# Nanobody replacements against a prophage tail component

The nanobody covered a patch of strands and neighbouring loops on the tail component of prophage from Enterobacteriaceae. The strands presented arginines among nonpolar side chains, while the loops supplied aspartate, proline and glycine. All structures and binding outcomes here were computed, not measured.

Target sequence: MVFRAGEQEQTPPEGFESSGSETVLGTEVKYDTPITRAITSANIDRLRFTFGVQALVETTSKGDRNPSEVRLLVQIQRNGGWVTEKDITIKGKTTSQYLASVVVGNLPPRPFNIRMRRMTPDSTTDQLQNKTLWSSYTEIIDVKQCYPNTALGRRAGGLGAVRQPAGEP

Starting nanobody: QVQLQESGGGLVQAGGSLRLSCAGSGRISNLMEMAWFRQAPGKEREFVSSIFIRAGVTVYRDSVKGRFTIARDNAANAVYLQMNSLKPEDTAVYYCAAETYDSPDTYWGQGTQVTVSS

The predicted pose of the binder on its target:
Amino acid sequence: MVFRAGEQEQTPPEGFESSGSETVLGTEVKYDTPITRAITSANIDRLRFTFGVQALVETTSKGDRNPSEVRLLVQIQRNGGWVTEKDITIKGKTTSQYLASVVVGNLPPRPFNIRMRRMTPDSTTDQLQNKTLWSSYTEIIDVKQCYPNTALGRRAGGLGAVRQPAGEP
Amino acid sequence: QVQLQESGGGLVQAGGSLRLSCAGSGRISNLMEMAWFRQAPGKEREFVSSIFIRAGVTVYRDSVKGRFTIARDNAANAVYLQMNSLKPEDTAVYYCAAETYDSPDTYWGQGTQVTVSS
């Protein structure tokens, strides 16, 4: 399987830890109807989109199994319009599920909308299996690690960890 | 590749109605979605309503549901927005937008002013 988006894996910025809150969707993304969700959570820094195929294969009339491909857009509504953050092509051959993820940052003020849009026509036959799934999205908070003079998440008085989103002291 | 022209804006009293139209030209056979957005002074442009051309599905922002209706006119390759029970907060420049199946890009019209007076 070939995943072409340029940003396959995202880790926390250096000096930060991350925590994530996943929302499971399990929704098919179809050619004619993009899937939209609203983001209302405060203090999130990044979003991870998890998506993929249940199968990606074309069986010819002679029984040969060939690879296929699908194209998806990951979009965020910015300044009142849809902006493509990632333009993804999944290409290969599989008869079992393949999932991938991308991470987007620099999020707009809440609330805002996120969308996955399929750019490849849907298969109309059992011979071409190319359904795409938006499995989940994850709201990521980057917590700044270790201030030099204090242990992050510890305070006098015995309370638990102090959690700080990215960009807050 | 797609040109959009809005019409139908104007001045109306609160509680009144207007109908906006958006005519598409160019490569309009490849339209996936047509939409209305609006922008009031000092505010970001916001989604109002859309229709997915082949699916026929309509979407509305909550604040306009029941008052506004988006519909397409296949013979004219156009969409319109029927706006009823208008309120002063509906005052804005209304923009038509379109997306085609073959591009991630959004095509925008030049906008039409809607002013709702008390």

Numbering is sequential along each chain rather than by an antibody scheme. Each trial modified the incumbent, the best design so far.

## Trial 1: P104L

Binder Pro104 in CDR3 only grazed the target's strands around Leu73. Leucine was predicted to improve binding and was carried forward. It settled against Leu73, probably adding useful nonpolar contact. Binder Ala55 and Val57 also gained contact with target Asp32 and Thr33, while binder Ser103 lost a backbone hydrogen bond to target Arg117.

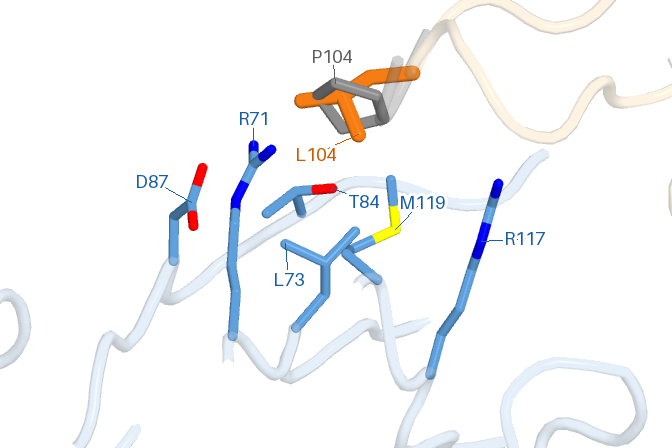
P104L, with the old side chain gray, the new one orange, and target residues including Arg71, Leu73 and Met119 blue. Each close-up shows one of several predicted models, with close polar atoms joined by dashes; some don't hold up in repeat predictions, and the text doesn't count them.

## Trial 2: F52P

Binder Phe52 in CDR2 rested on target Thr33 and Pro34. With proline, the design was far less likely to bind, by the model. Pro52 made no stable target contact and the nanobody shifted, suggesting that the aromatic ring had helped seat it.

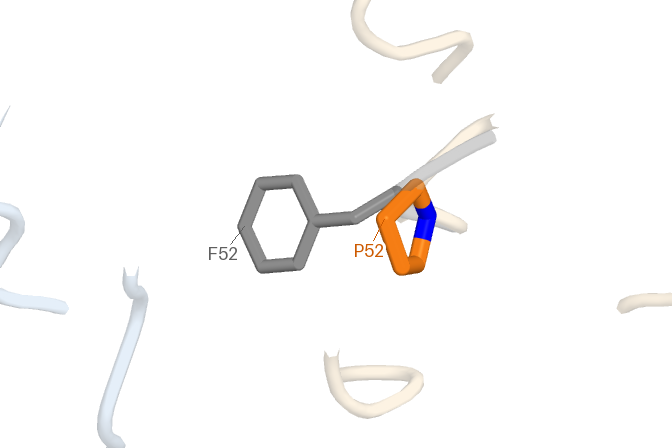
F52P, with the old binder laid onto the new pose.

## Trial 3: R54H+V57A

In the binder's CDR2, Arg54 lay against target Asp32 and Val57 against Thr33. The pair was predicted to impair binding. His54 still met Asp32, but Ala57 lost Thr33. Either the reduced positive charge or the shorter nonpolar side chain could have been responsible.

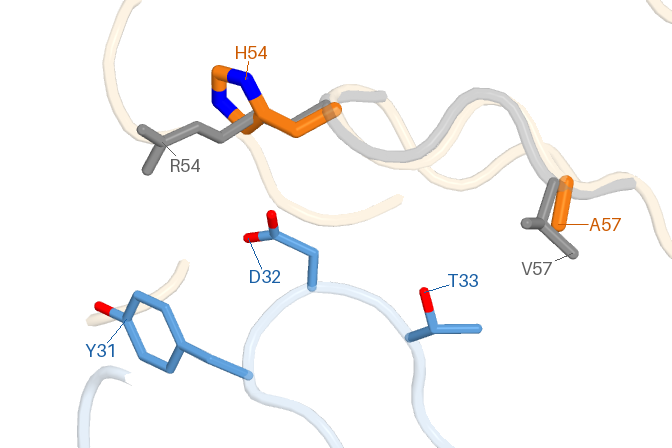
R54H+V57A beside target Tyr31, Asp32 and Thr33.

## Trial 4: Y101V

Binder Tyr101 in CDR3 pressed against target Tyr31 and Asp32 and hydrogen-bonded to the latter. Valine made binding much less likely in the model. The nanobody could not be placed reliably, plausibly because valine lacks tyrosine's reach and hydroxyl.

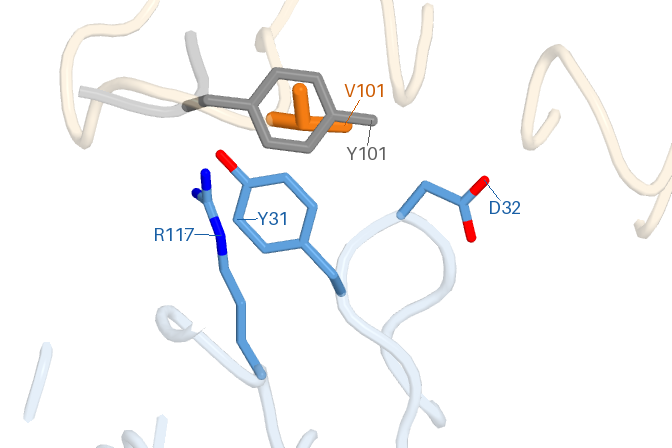
Y101V with target Tyr31, Asp32 and Arg117.

## Trial 5: F52W+V57N

Binder Phe52 and Val57 shared target Thr33, with Phe52 also covering Pro34. These replacements were predicted to impair binding severely. No dependable complex emerged, so crowding by tryptophan and a poor fit for polar asparagine both remained conjectures.

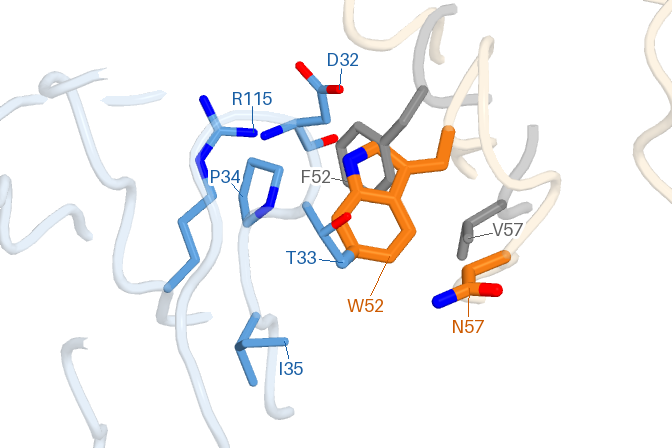
F52W+V57N near target Asp32, Thr33 and Pro34.

## Trial 6: T100Y

Binder Thr100 in CDR3 hydrogen-bonded to target Arg117 through its backbone. The tyrosine variant was less likely to bind, by the model. That bond survived, and binder Tyr101 and Ser103 added similar ones, while Ala55 lost target Asp32. The contacts did not clearly explain the decline.

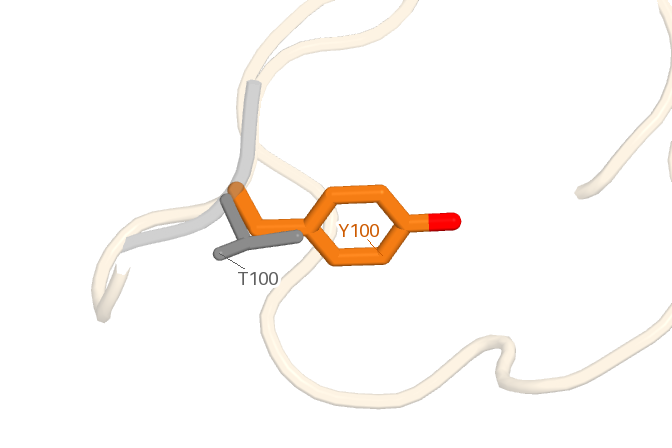
T100Y on the binder.

## Trial 7: R54H+L104E

Binder Arg54 touched target Asp32, and binder Leu104 sat on target Leu73. Predicted binding was sharply impaired. His54 scarcely reached Asp32. Glu104 kept Leu73 and gained a salt bridge to target Arg71 and a hydrogen bond to Thr84, but approached the target's Asp87. Like-charge repulsion may have outweighed those gains, though His54 could also have contributed.

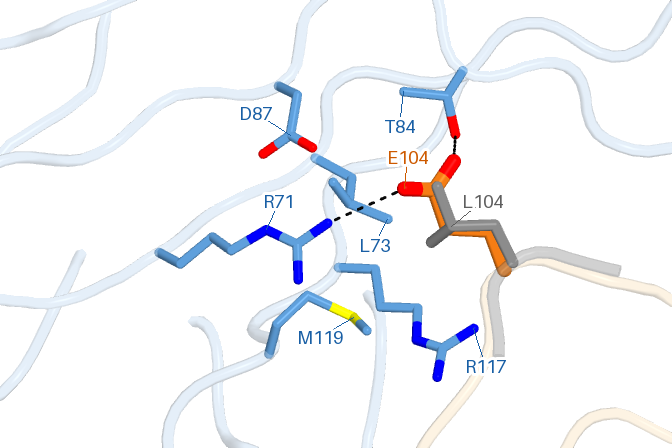
L104E among target Arg71, Leu73, Thr84 and Asp87.

## Trial 8: F52W+V57A

Binder Phe52 and Val57, both on the target loop around Thr33, were replaced again. The model made this design far less likely to bind, and its placement was uncertain. Tryptophan was common to this trial and trial 5, hinting at excess bulk, but both also removed Val57.

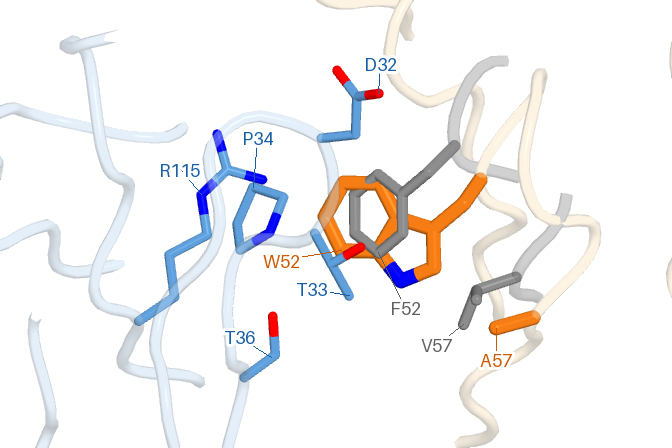
F52W+V57A near target Thr33, Pro34 and Thr36.

## Trial 9: A55V+V57I

Binder Ala55 and Val57 in CDR2 contacted target Asp32 and Thr33, respectively. Enlarging both was predicted to impair binding. Val55 retained Asp32, whereas Ile57 only brushed Thr33, so the larger branched side chains apparently fitted this loop less well.

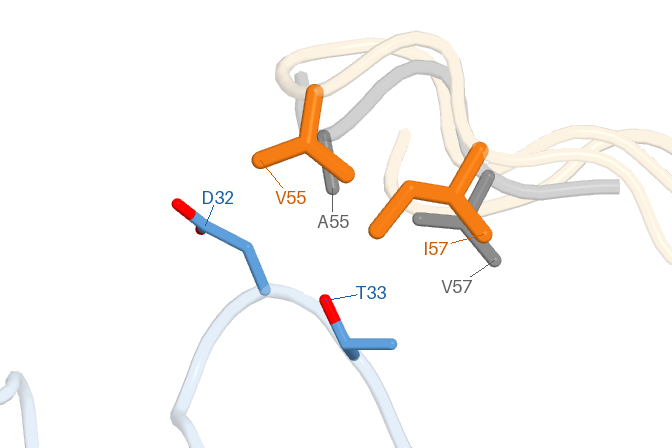
A55V+V57I beside target Asp32 and Thr33.

## Trial 10: F52I+E99Q

Binder Phe52 covered target Thr33 and Pro34, while Glu99 in CDR3 formed salt bridges with target Arg115 and Arg117. Predicted binding was essentially unchanged, and the incumbent stayed. Ile52 preserved the packing, and Gln99 hydrogen-bonded to Arg115. A new salt bridge from binder Arg54 to target Asp32 and a hydrogen bond from binder Glu33 to target Trp82 may have offset the lost charge pairs.

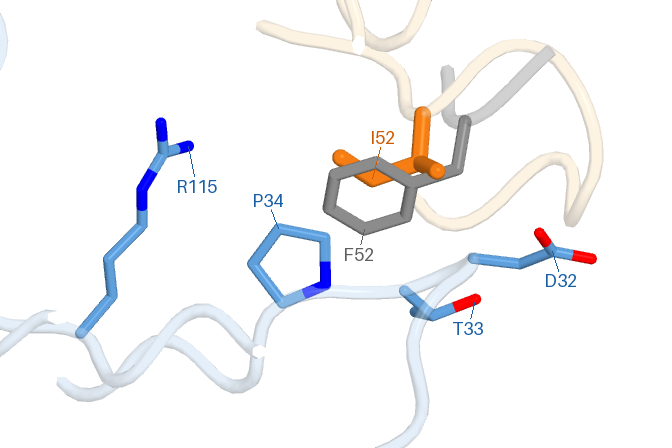
F52I with target Thr33, Pro34 and Arg115.

## Trial 11: T100I+Y101E

Binder Thr100 held target Arg117 through its backbone, and Tyr101 leaned on target Tyr31 and Asp32. Binding became far less likely, by the model, with no trustworthy placement. Trading an aromatic ring for a negative charge near Asp32 was a plausible cause, although the replacements were not separated.

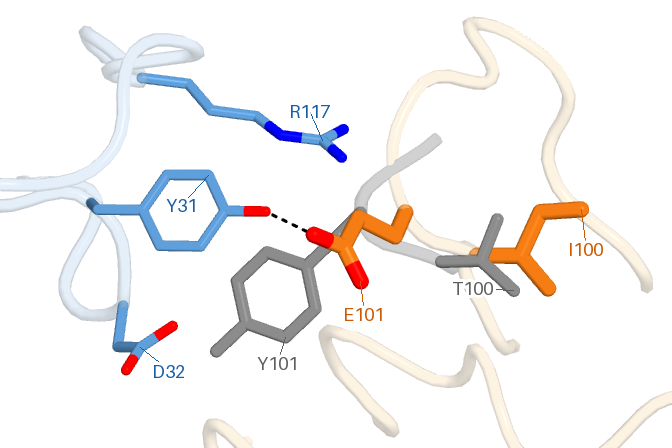
T100I+Y101E with target Tyr31, Asp32 and Arg117.

## Trial 12: M32Y+A35L

In the binder's CDR1, Met32 lay against target Pro34 and Arg117, while Ala35 had no lasting target contact. The pair was predicted to improve binding and joined Leu104 in the incumbent. Tyr32 met target Asp32 and Arg117, and Leu35 grazed Trp82. Binder Phe37 gained target Gly81, while Val57 left target Thr33. An aromatic ring against arginine may have helped, as may the added bulk at position 35.

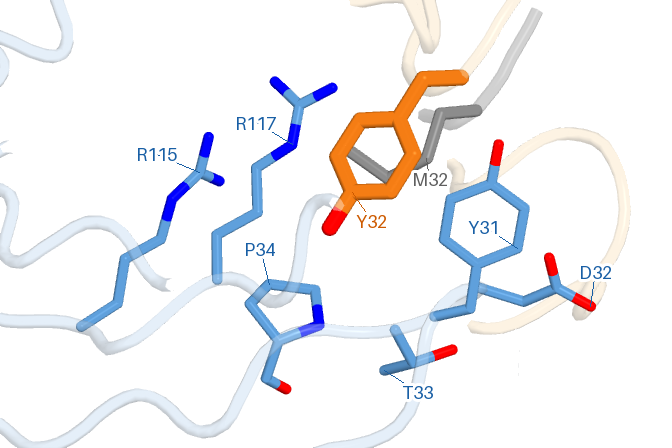
M32Y among target Asp32, Pro34 and Arg117.

## Trial 13: Y32Q+L35I

Binder Tyr32 now rested on target Asp32 and Arg117, with Leu35 just reaching target Trp82. Replacing both was predicted to impair binding greatly. No reliable arrangement was found, perhaps because the ring was lost or because isoleucine's branching disturbed local packing.

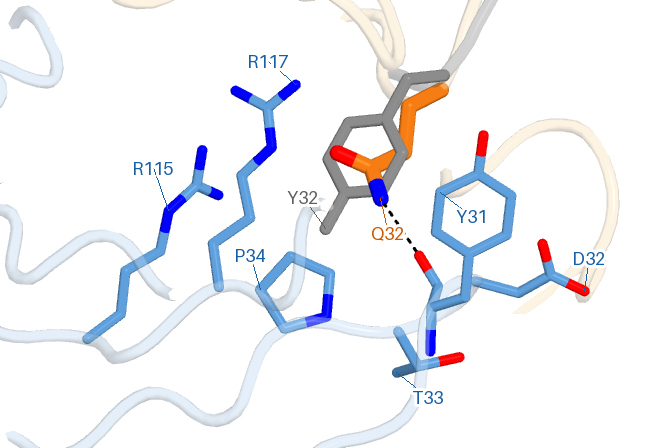
Y32Q near target Asp32, Pro34 and Arg117.

## Trial 14: F52N+S103I

Binder Phe52 covered target Thr33 and Pro34, and Ser103 in CDR3 skimmed target Arg117. This variant was less likely to bind, by the model. Asn52 kept only Pro34, Ile103 found no consistent partner, and the nanobody moved, breaking its Glu99 salt bridge to target Arg115. Reduced nonpolar bulk at position 52 may have loosened the fit.

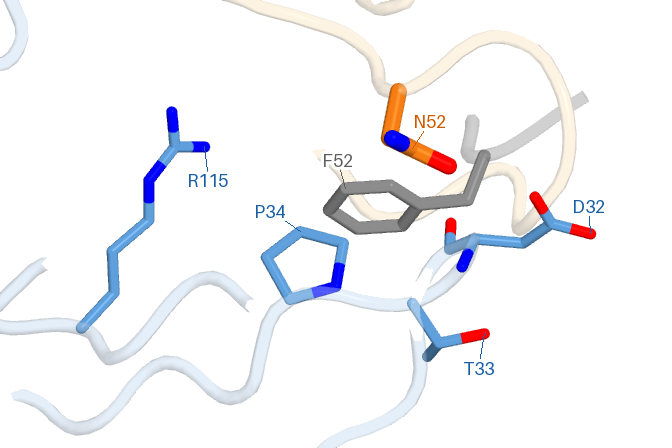
F52N beside target Thr33, Pro34 and Arg115.

## Trial 15: A55G+T100I

Binder Ala55 touched target Asp32, and the binder's Thr100 backbone bonded to target Arg117. The prediction was a large impairment of binding. Gly55 lost its contact, while Ile100 kept the bond. Glycine's flexibility or the loss of threonine's hydroxyl may have mattered, but the contacts hardly explained so steep a drop.

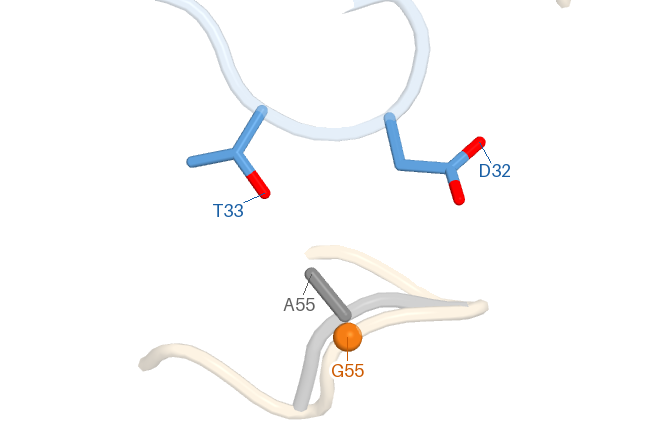
A55G beside target Asp32 and Thr33.

## Trial 16: S103N+L104P

Binder Ser103 lightly touched target Arg117, and Leu104 lay on target Leu73. The new design was more likely to bind, by the model, and became the incumbent. Asn103 grazed target Arg117 and Met119, and the restored Pro104 now sat against Leu73. Binder Val57 regained target Thr33 and Trp108 reached target Gly81, though Ala55 left target Asp32. The pair may have favored a better-fitting CDR3 shape in this background.

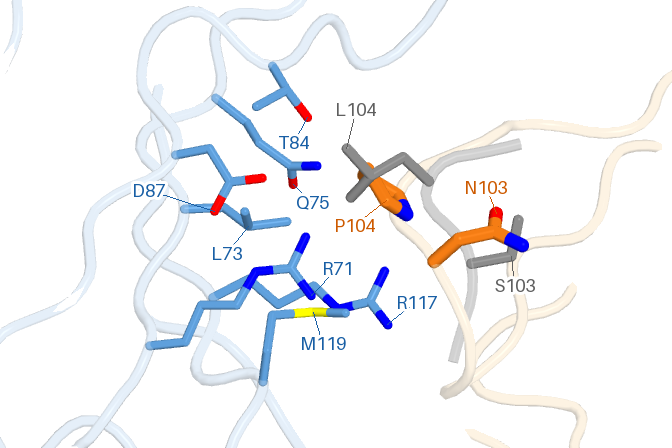
S103N+L104P with target Leu73, Arg117 and Met119.

## Trial 17: T106L

Binder Thr106 in CDR3 made glancing contact with target Trp82. Leucine was predicted to impair binding. It reached target Gly81, and binder Tyr101 gained a backbone hydrogen bond to target Arg117, so the contacts left the loss unexplained.

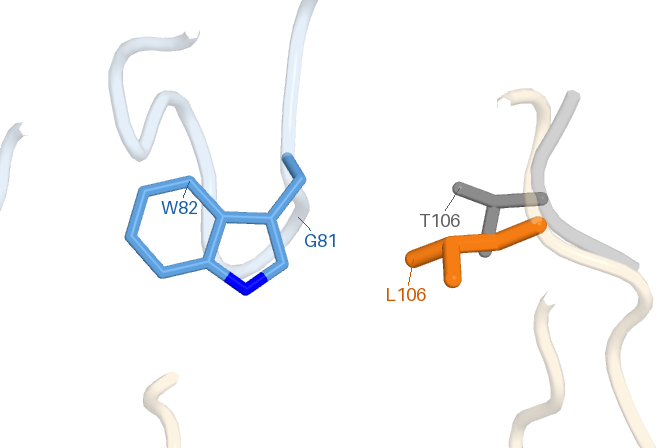
T106L beside target Gly81 and Trp82.

## Trial 18: T100H+Y101L

Binder Thr100 bonded to target Arg117, while Tyr101 engaged target Tyr31 and Asp32. By the model, binding became less likely. Both new residues made backbone hydrogen bonds to Arg117, and Leu101 kept Tyr31 but lost Asp32. The missing tyrosine contacts probably contributed, despite a new salt bridge from binder Arg54 to target Asp32.

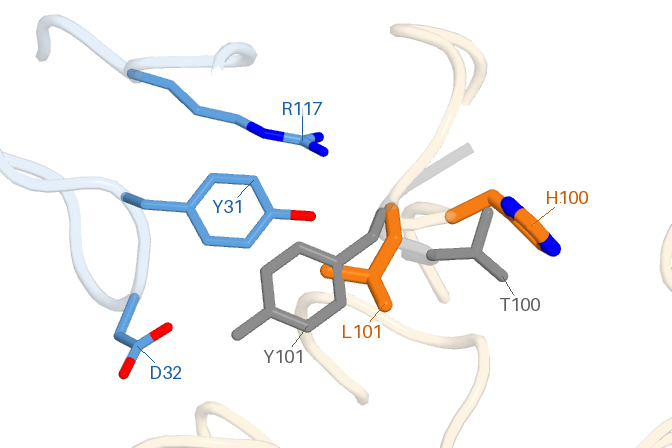
T100H+Y101L with target Tyr31, Asp32 and Arg117.

## Final design: M32Y+A35L+S103N

The best design came from trial 16. It had a confidently predicted interface and was far more likely to bind than the starting nanobody, by the model.

Final sequence: QVQLQESGGGLVQAGGSLRLSCAGSGRISNLYEMLWFRQAPGKEREFVSSIFIRAGVTVYRDSVKGRFTIARDNAANAVYLQMNSLKPEDTAVYYCAAETYDNPDTYWGQGTQVTVSS

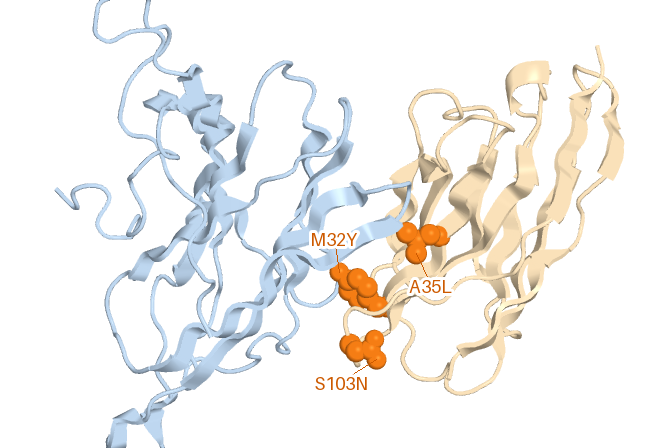
The final complex, with the target pale blue, the binder pale orange, and side chains differing from the start as orange spheres.

## What this target wants from a binder

The predictions favored aromatic side chains at binder positions 32 and 101, both tyrosine, and a substantial nonpolar one at 52, around the target loop from Tyr31 to Pro34. Phenylalanine served at 52, and isoleucine was tolerated alongside E99Q. Nearby, binder Arg54, Ala55 and Val57 were best retained, although they were only tested in paired replacements.

On the strands, the binder's acidic Glu33 paired with target Arg115, and its Glu99 with both Arg115 and Arg117. The binder's Thr100 backbone also held Arg117, and a nonpolar residue at 104 covered target Leu73. Framework residues Phe37, Arg45 and Trp108 met the target loop from Asn79 to Gly81.

The predictions disfavored designs that removed either tyrosine, replaced Thr100, or carried proline, asparagine or tryptophan at 52, glutamate at 104 or leucine at 106. Many of these came in pairs, leaving individual blame uncertain. Extra hydrogen bonds or salt bridges alone did not reliably improve predicted binding.